Q: The target is the flagellar secretion chaperone FliS, from unclassified Candidatus Tectomicrobia.

Target sequence: MNARNSYAAYRDVGVKTASPVQLVVLLYEGAVKHIRKGEALLQGEDTFHEAAEHLLKAMGIITELAGVLKPHASPELARNLSGIYQYVLGLISKSLRERDPEALPEAAGIMESLGAAWREISQGAA

Starting minibinder: MSAEERLERAFDRFFRAHAEAYIQMLRRQGRPPESEADLIEEAREALGDLFIDLKPALVAAAAGIGDEETVERVFERSLERFLEAMERV

The two are predicted to dock like this:
């Protein structure tokens, strides 16, 4: 094993010192931010490219959320977690395909509600 | 409000937020289950599995600030209560 694989070594140290829930909260907040920016820009005359960049980033963040949470799940149980995320990804994807922001408030609302619940867990134990 | 009571409320709100999202998904994915009772039971089963799967992460987050044994007890009590409440719907 190459001791100079600094990416893996860095990740191990950083991940072990950071709370998994704190990372989850940040990912939710990022997803909400990008969905809302995409919503505001999607139908602008010269802003579709910028909107698409935001919405694609939100989709990547939601995909990363699924990955962050799966280490504790069996293969059979992971389907239920991904169902909610797949639904939200579908809403965002539809808005991109149709250039229509109508589904984006629902996508942002779901992510914001879930993120607030995770945030309360990380703070309510204080 | 005591720390235990705050934690109970936080877990309850966590379970409710995820249950609402899951049920919304089920209702909007084409044909729903045949009845409201069937829809709720499907959600209850899926959410119970989900929350048990998430338990280590949730306990670790809360125990990183407080007492792990208490956090586990509160989690289990809160989840049992939540799933029983869903059963009555």
């Amino acid at each position: 094993m190459n001791a100079r694989n600094s990416y893996a070594a860095y990740r191990d140290v950083g991940v072990k010192t950071a709370s998994p829930v704190q990372l989850v909260v940040l990912l939710y907040e990022g997803a909400v931010k990008h969905i809302r920016k995409g919503e505001a820009l999607l139908q602008g005359e010269d802003t579709f490219h910028e909107a698409a960049e935001h919405l694609l980033k939100a989709m990547g963040i939601i995909t990363e959320l699924a990955g962050v949470l799966k280490p504790h799940a069996s293969p059979e149980l992971a389907r239920n977690l991904s169902g909610i995320y797949q639904y939200v990804l579908g809403l965002i994807s539809k808005s991109l395909r149709e250039r229509d922001p109508e589904a984006l408030p629902e996508a942002a609302g779901i992510m914001e509600s879930l993120g607030a619940a995770w945030r309360e867990i990380s703070q309510g134990a204080a | 409000m005591s720390a235990e009571e705050r934690l109970e409320r936080a877990f309850d709100r966590f379970f409710r937020a995820h249950a609402e999202a899951y049920i919304q998904m089920l209702r909007r994915q084409g044909r729903p289950p045949e009845s409201e009772a069937d829809l709720i039971e499907e959600a209850r089963e899926a959410l119970g599995d989900l929350f048990i799967d998430l338990k280590p992460a949730l306990v670790a987050a809360a125990a990183g600030i407080g007492d792990e044994e208490t956090v586990e007890r509160v989690f289990e009590r809160s989840l049992e209560r939540f799933l029983e409440a869903m059963e009555r719907v």

All structures and outcomes here come from computational predictions of the interface, not from measurements.

In the first trial, is D53L+A62G on the binder predicted to gain affinity?

A: No, predicted affinity drops sharply. In the binder's second helix, D53 packs against target A73 and L77, whereas leucine meets E76 and L77. Binder A62 has no steady contact; glycine grazes target I121, which binder A61 now also reaches. Glycine may destabilize the helix, or leucine may suit this spot poorly, but the pair cannot be separated.

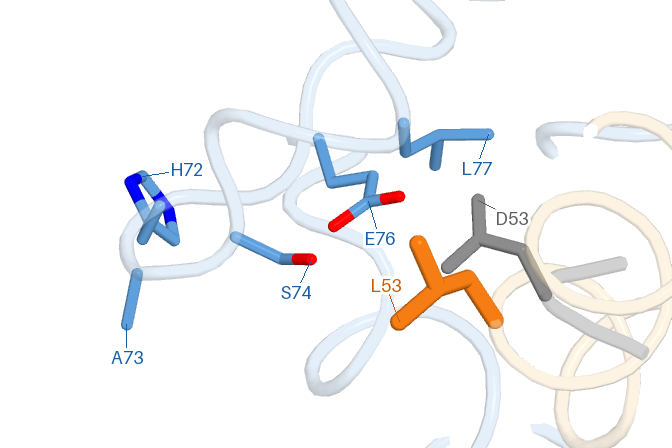
D53L near target A73, E76 and L77, with the old side chain gray, the new one orange and target residues blue. These views use one predicted model apiece and draw its polar contacts as dashes; the text counts only contacts that most of the models share.

Q: Suppose someone swaps in R28E. Is that a predicted upgrade?

A: No, a downgrade. R28, in the binder's first helix, lies against target Y87 and forms a salt bridge with E106. Glutamate keeps only Y87, and the charge reversal probably turns attraction to E106 into repulsion. A new contact between binder A57 and target W118 does not compensate.

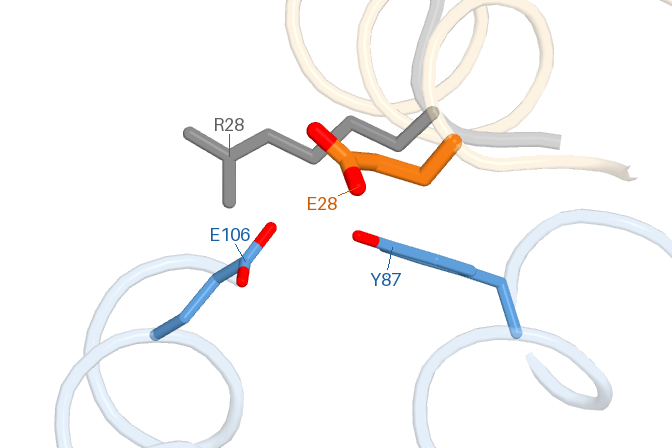
R28E beside target Y87 and E106.

Q: Summarize the expected consequence of M25I.

A: Reduced predicted binding. In the first helix, methionine rests on target G83 and Y87. Isoleucine trades G83 for I84, and binder Q24 loses its packing on target E106 and I110. The shorter, branched side chain may fit this surface less well and disturb its neighbor.

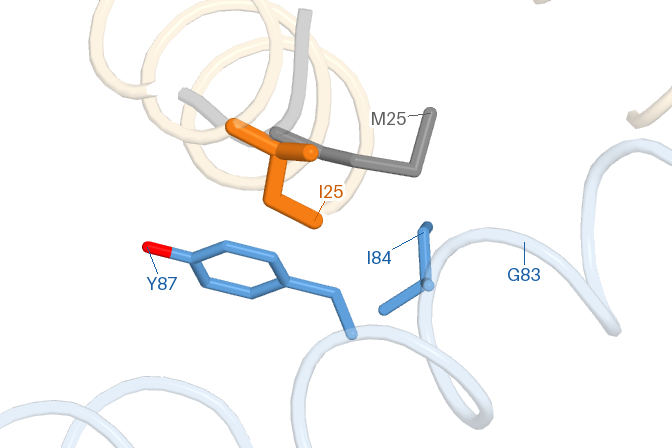
M25I with target G83, I84 and Y87.

Q: Claim: I65L is predicted to bind better than the working design. Agree or disagree?

A: Disagree; it comes out about equal. Binder I65, in the second helix, has no steady contact. Leucine reaches target G124 in a loop, but that peripheral touch apparently adds little.

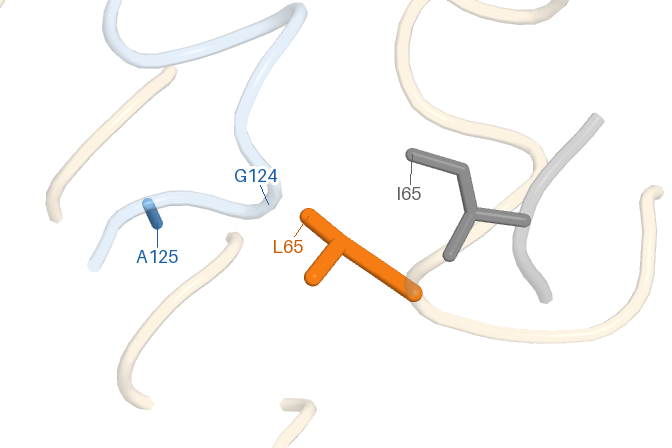
I65L near target G124 and A125, with the old binder overlaid on the new pose.

Q: Does D53E+A63R raise predicted affinity?

A: Yes, predicted affinity improves. Binder E53 stays on target L77 but gives up A73, and position 63, also in the second helix, has no steady contact before or after. The contacts do not explain the gain. Glutamate favors helices more than aspartate does, which might help, but neither mutation is isolated. Both enter the working design.

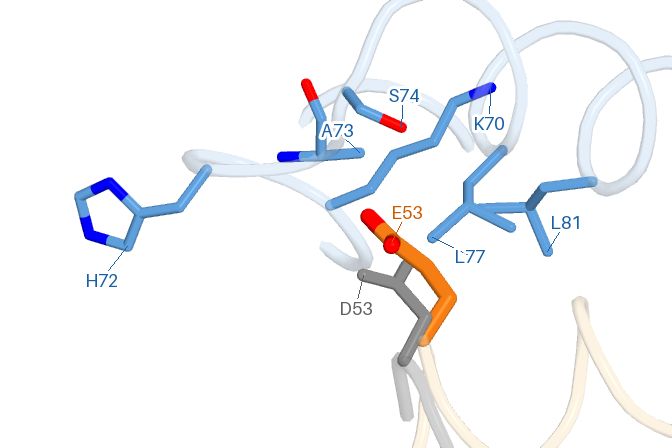
D53E near target A73, L77 and L81.

Q: Would swapping in L54V+A61L be an upgrade in the predictions?

A: No, a large downgrade. In the second helix, L54 sits against target L81 and A61 against target V21. The variant has no reliably predicted complex, so its contacts are unknown. Valine might leave a gap, or leucine might crowd a space that suits alanine.

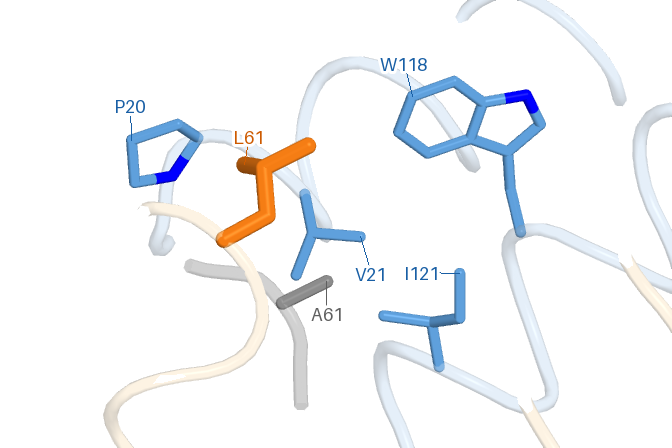
A61L with target P20, V21, W118 and I121.

Q: What does H18M do to modelled binding?

A: It greatly reduces it. Binder H18, in the first helix, contacts target L114, and in the starting design it also hydrogen-bonds to W118. With methionine, the binder's placement becomes uncertain. Histidine's flat, polar ring may provide a fit that a flexible, nonpolar chain cannot.

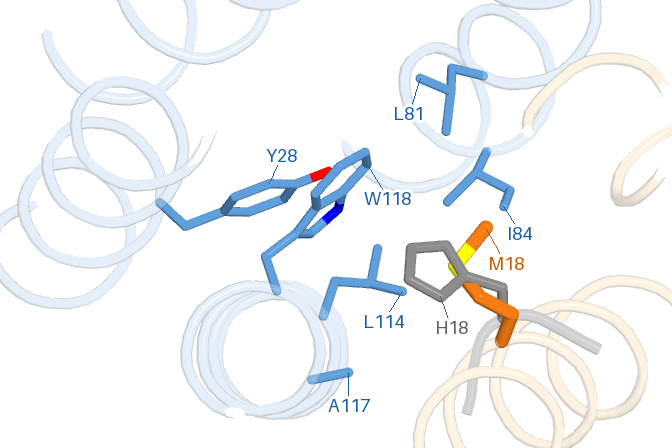
H18M among target L81, I84, L114 and W118.

Q: Claim: F14D is a better predicted binder than the working design. Agree?

A: Disagree; it is predicted to bind far worse. F14, in the binder's first helix, covers target A117, W118 and I121. Aspartate yields no dependable structure, plausibly because it replaces a large ring with a small, charged group on a hydrophobic patch.

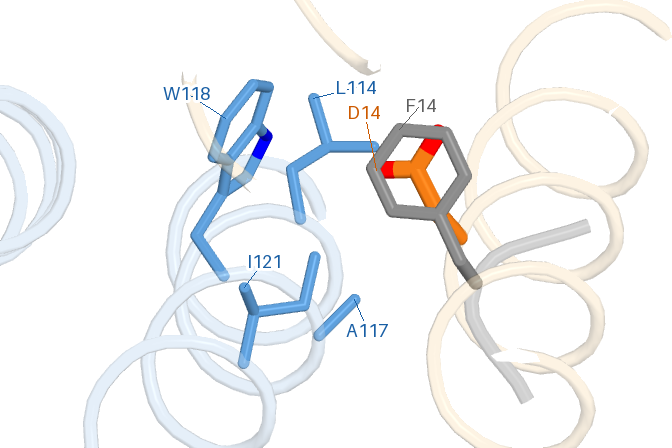
F14D facing target A117, W118 and I121.

Q: Is F14R+L50F expected to gain affinity?

A: No, expected affinity falls steeply. The mutations alter F14 on that same patch and second-helix L50 on target L81, and no trustworthy binding arrangement emerges. Burying arginine's charge could be costly, and phenylalanine could be too bulky at 50; either might be responsible.

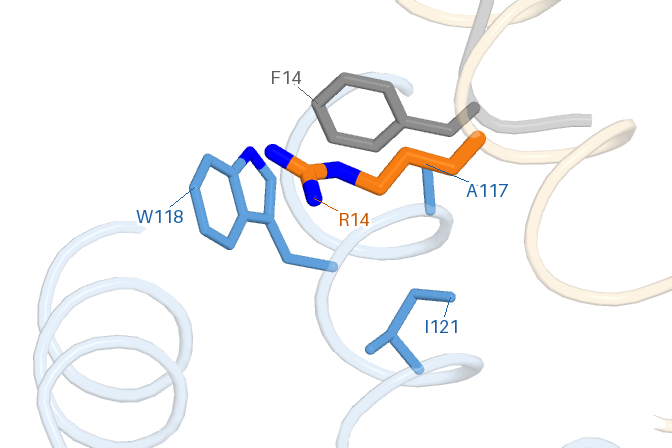
F14R facing target A117, W118 and I121.

Q: Suppose M1Y+R9E goes in. Is that a modelled upgrade?

A: No, a major downgrade. The binder's first residue makes no steady contact in either form. First-helix R9 just brushes target E120 and A126; glutamate loses even that, and binder A10 comes off target I121. Repulsion from E120 is possible, but these small contact changes hardly explain so large a loss.

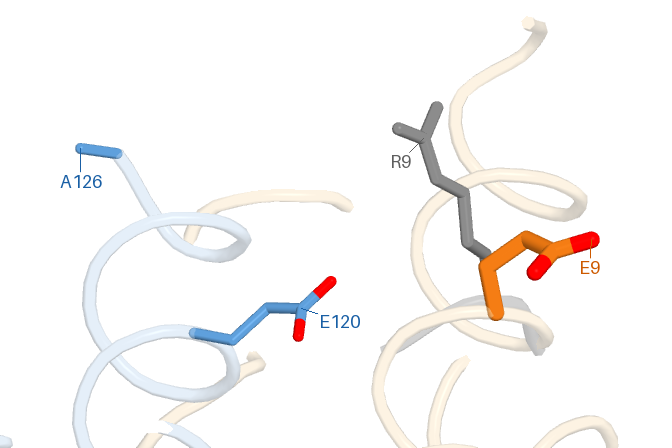
R9E near target E120 and A126.

Q: Summarize the predicted effect of F14Y+A57E.

A: Reduced binding. Tyrosine keeps phenylalanine's contacts with target A117, W118 and I121. In the second helix, position 57 exchanges packing on target W118 for a salt bridge with K70. The added hydroxyl or the lost packing may cost more than that bridge returns.

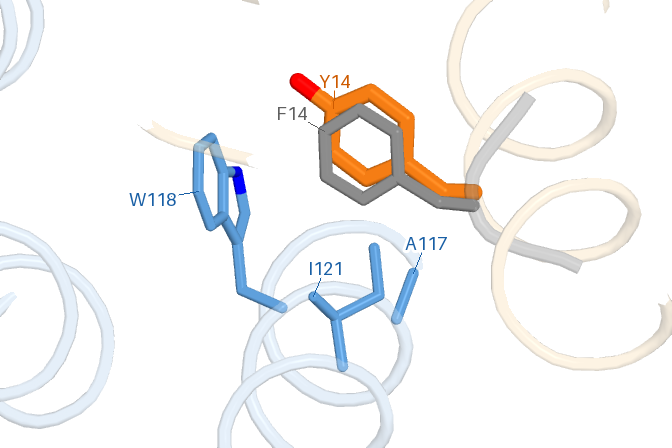
F14Y against target A117, W118 and I121.

Q: Claim: R13Y beats the working design in predicted binding. Agree or disagree?

A: Disagree; they are roughly level. R13, in the first helix, forms a salt bridge with target E120, while tyrosine lies across A116, A117 and E120. The broader packing seems to offset the lost charge pair.

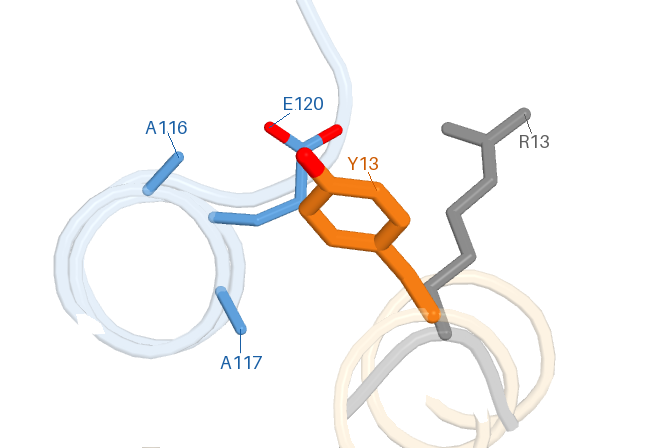
R13Y beside target A116, A117 and E120.

Q: Is L58A a gain in computed affinity?

A: Yes, computed affinity improves. This second-helix position touches target W118 as either leucine or alanine. Elsewhere, binder Y22 gains a hydrogen bond to target N80, binder E53 reaches target A78, and binder A61 meets target I121. Removing bulk may let the helices settle closer. L58A joins the working design.

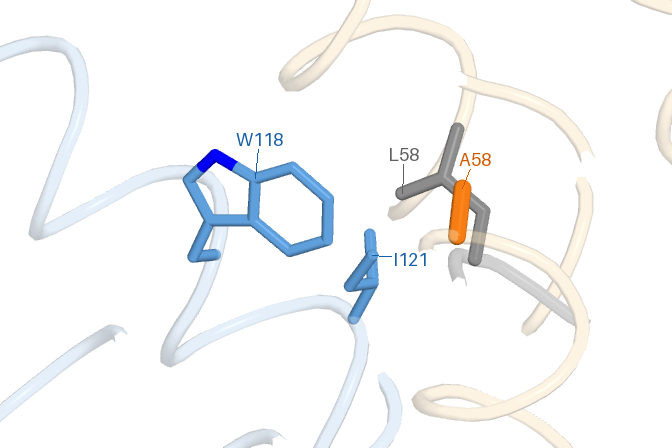
L58A next to target W118 and I121.

Q: Would A10V+S35T be a predicted upgrade?

A: No, more of a wash. In the first helix, valine retains A10's contact with target I121 and adds E120. Position 35, in a binder loop, has no steady contact either way. Binder Y22 loses its hydrogen bond and packing with target N80, so gains and losses may cancel.

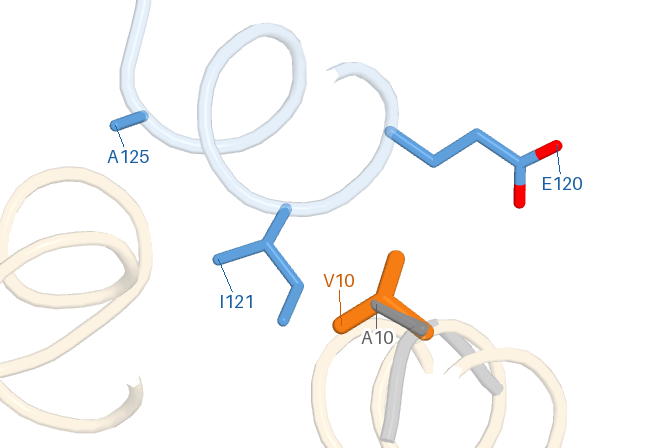
A10V near target E120, I121 and A125.

Q: What is the expected binding consequence of F14I+R28I?

A: Greatly reduced predicted binding. The binder loses both the ring on target A117, W118 and I121 and the charge that pairs with target E106. The complex is too uncertain to show new contacts, and this pair alone cannot apportion the loss.

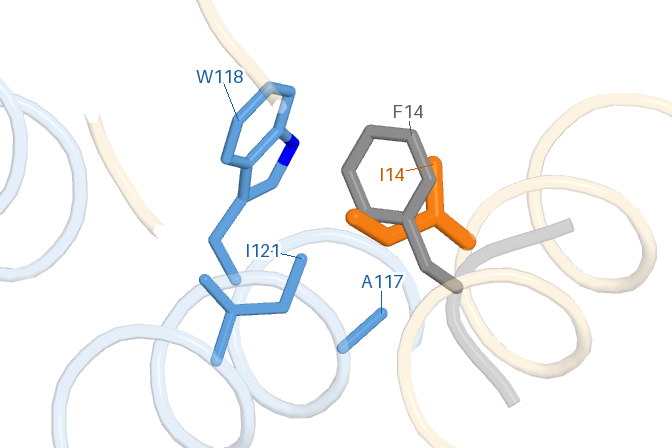
F14I, from the double mutant, with target A117, W118 and I121.

Q: Claim: F14I alone is predicted to outperform the working design. Agree?

A: Disagree; it is predicted to bind much worse. Isoleucine still touches target A117, W118 and I121, and binder A17 gains target L114. However, binder A46 loses its backbone hydrogen bond to target N80, and binder E53 leaves target A78. Hydrophobicity alone seems insufficient at 14; the flat ring probably helps seat the whole binder.

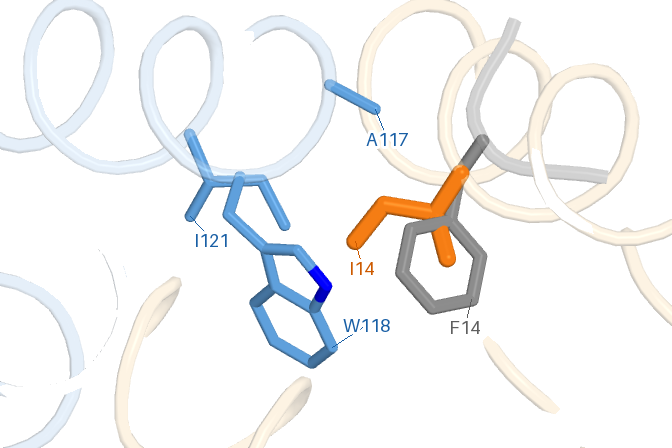
F14I alone against target A117, W118 and I121.

Q: Which design is best overall?

A: The one carrying D53E+L58A+A63R. It is predicted to bind far better than the start, with a confidently modelled interface.

Final sequence: MSAEERLERAFDRFFRAHAEAYIQMLRRQGRPPESEADLIEEAREALGDLFIELKPAAVAAARGIGDEETVERVFERSLERFLEAMERV

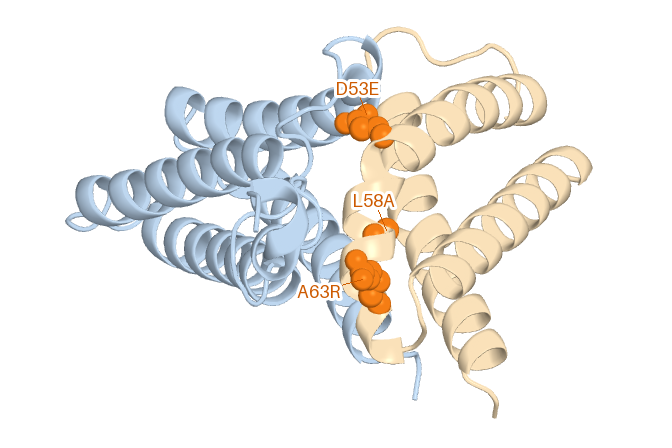
The final complex, with the target pale blue, the binder pale orange and side chains that differ from the start as orange spheres.

Q: What does this target want from a binder?

A: The predictions favor a first helix with phenylalanine at 14 on target A117, W118 and I121, histidine at 18 on L114, methionine at 25 on G83 and Y87, and arginine at 28 pairing with E106.

In the second helix, they favor small residues facing target W118, with alanine at 58 the clearest case. The best design also keeps A57 and A61 there, L50 on target L81, and E53 on target L77 and A78, though these positions change only in pairs. Binder positions 13 and 65 tolerate the alternatives tried.

The predictions argue against a charged or branched residue at 14, methionine at 18, isoleucine at 25 and an acid at 28. They also caution against assuming that an extra contact or a larger side chain means a better fit.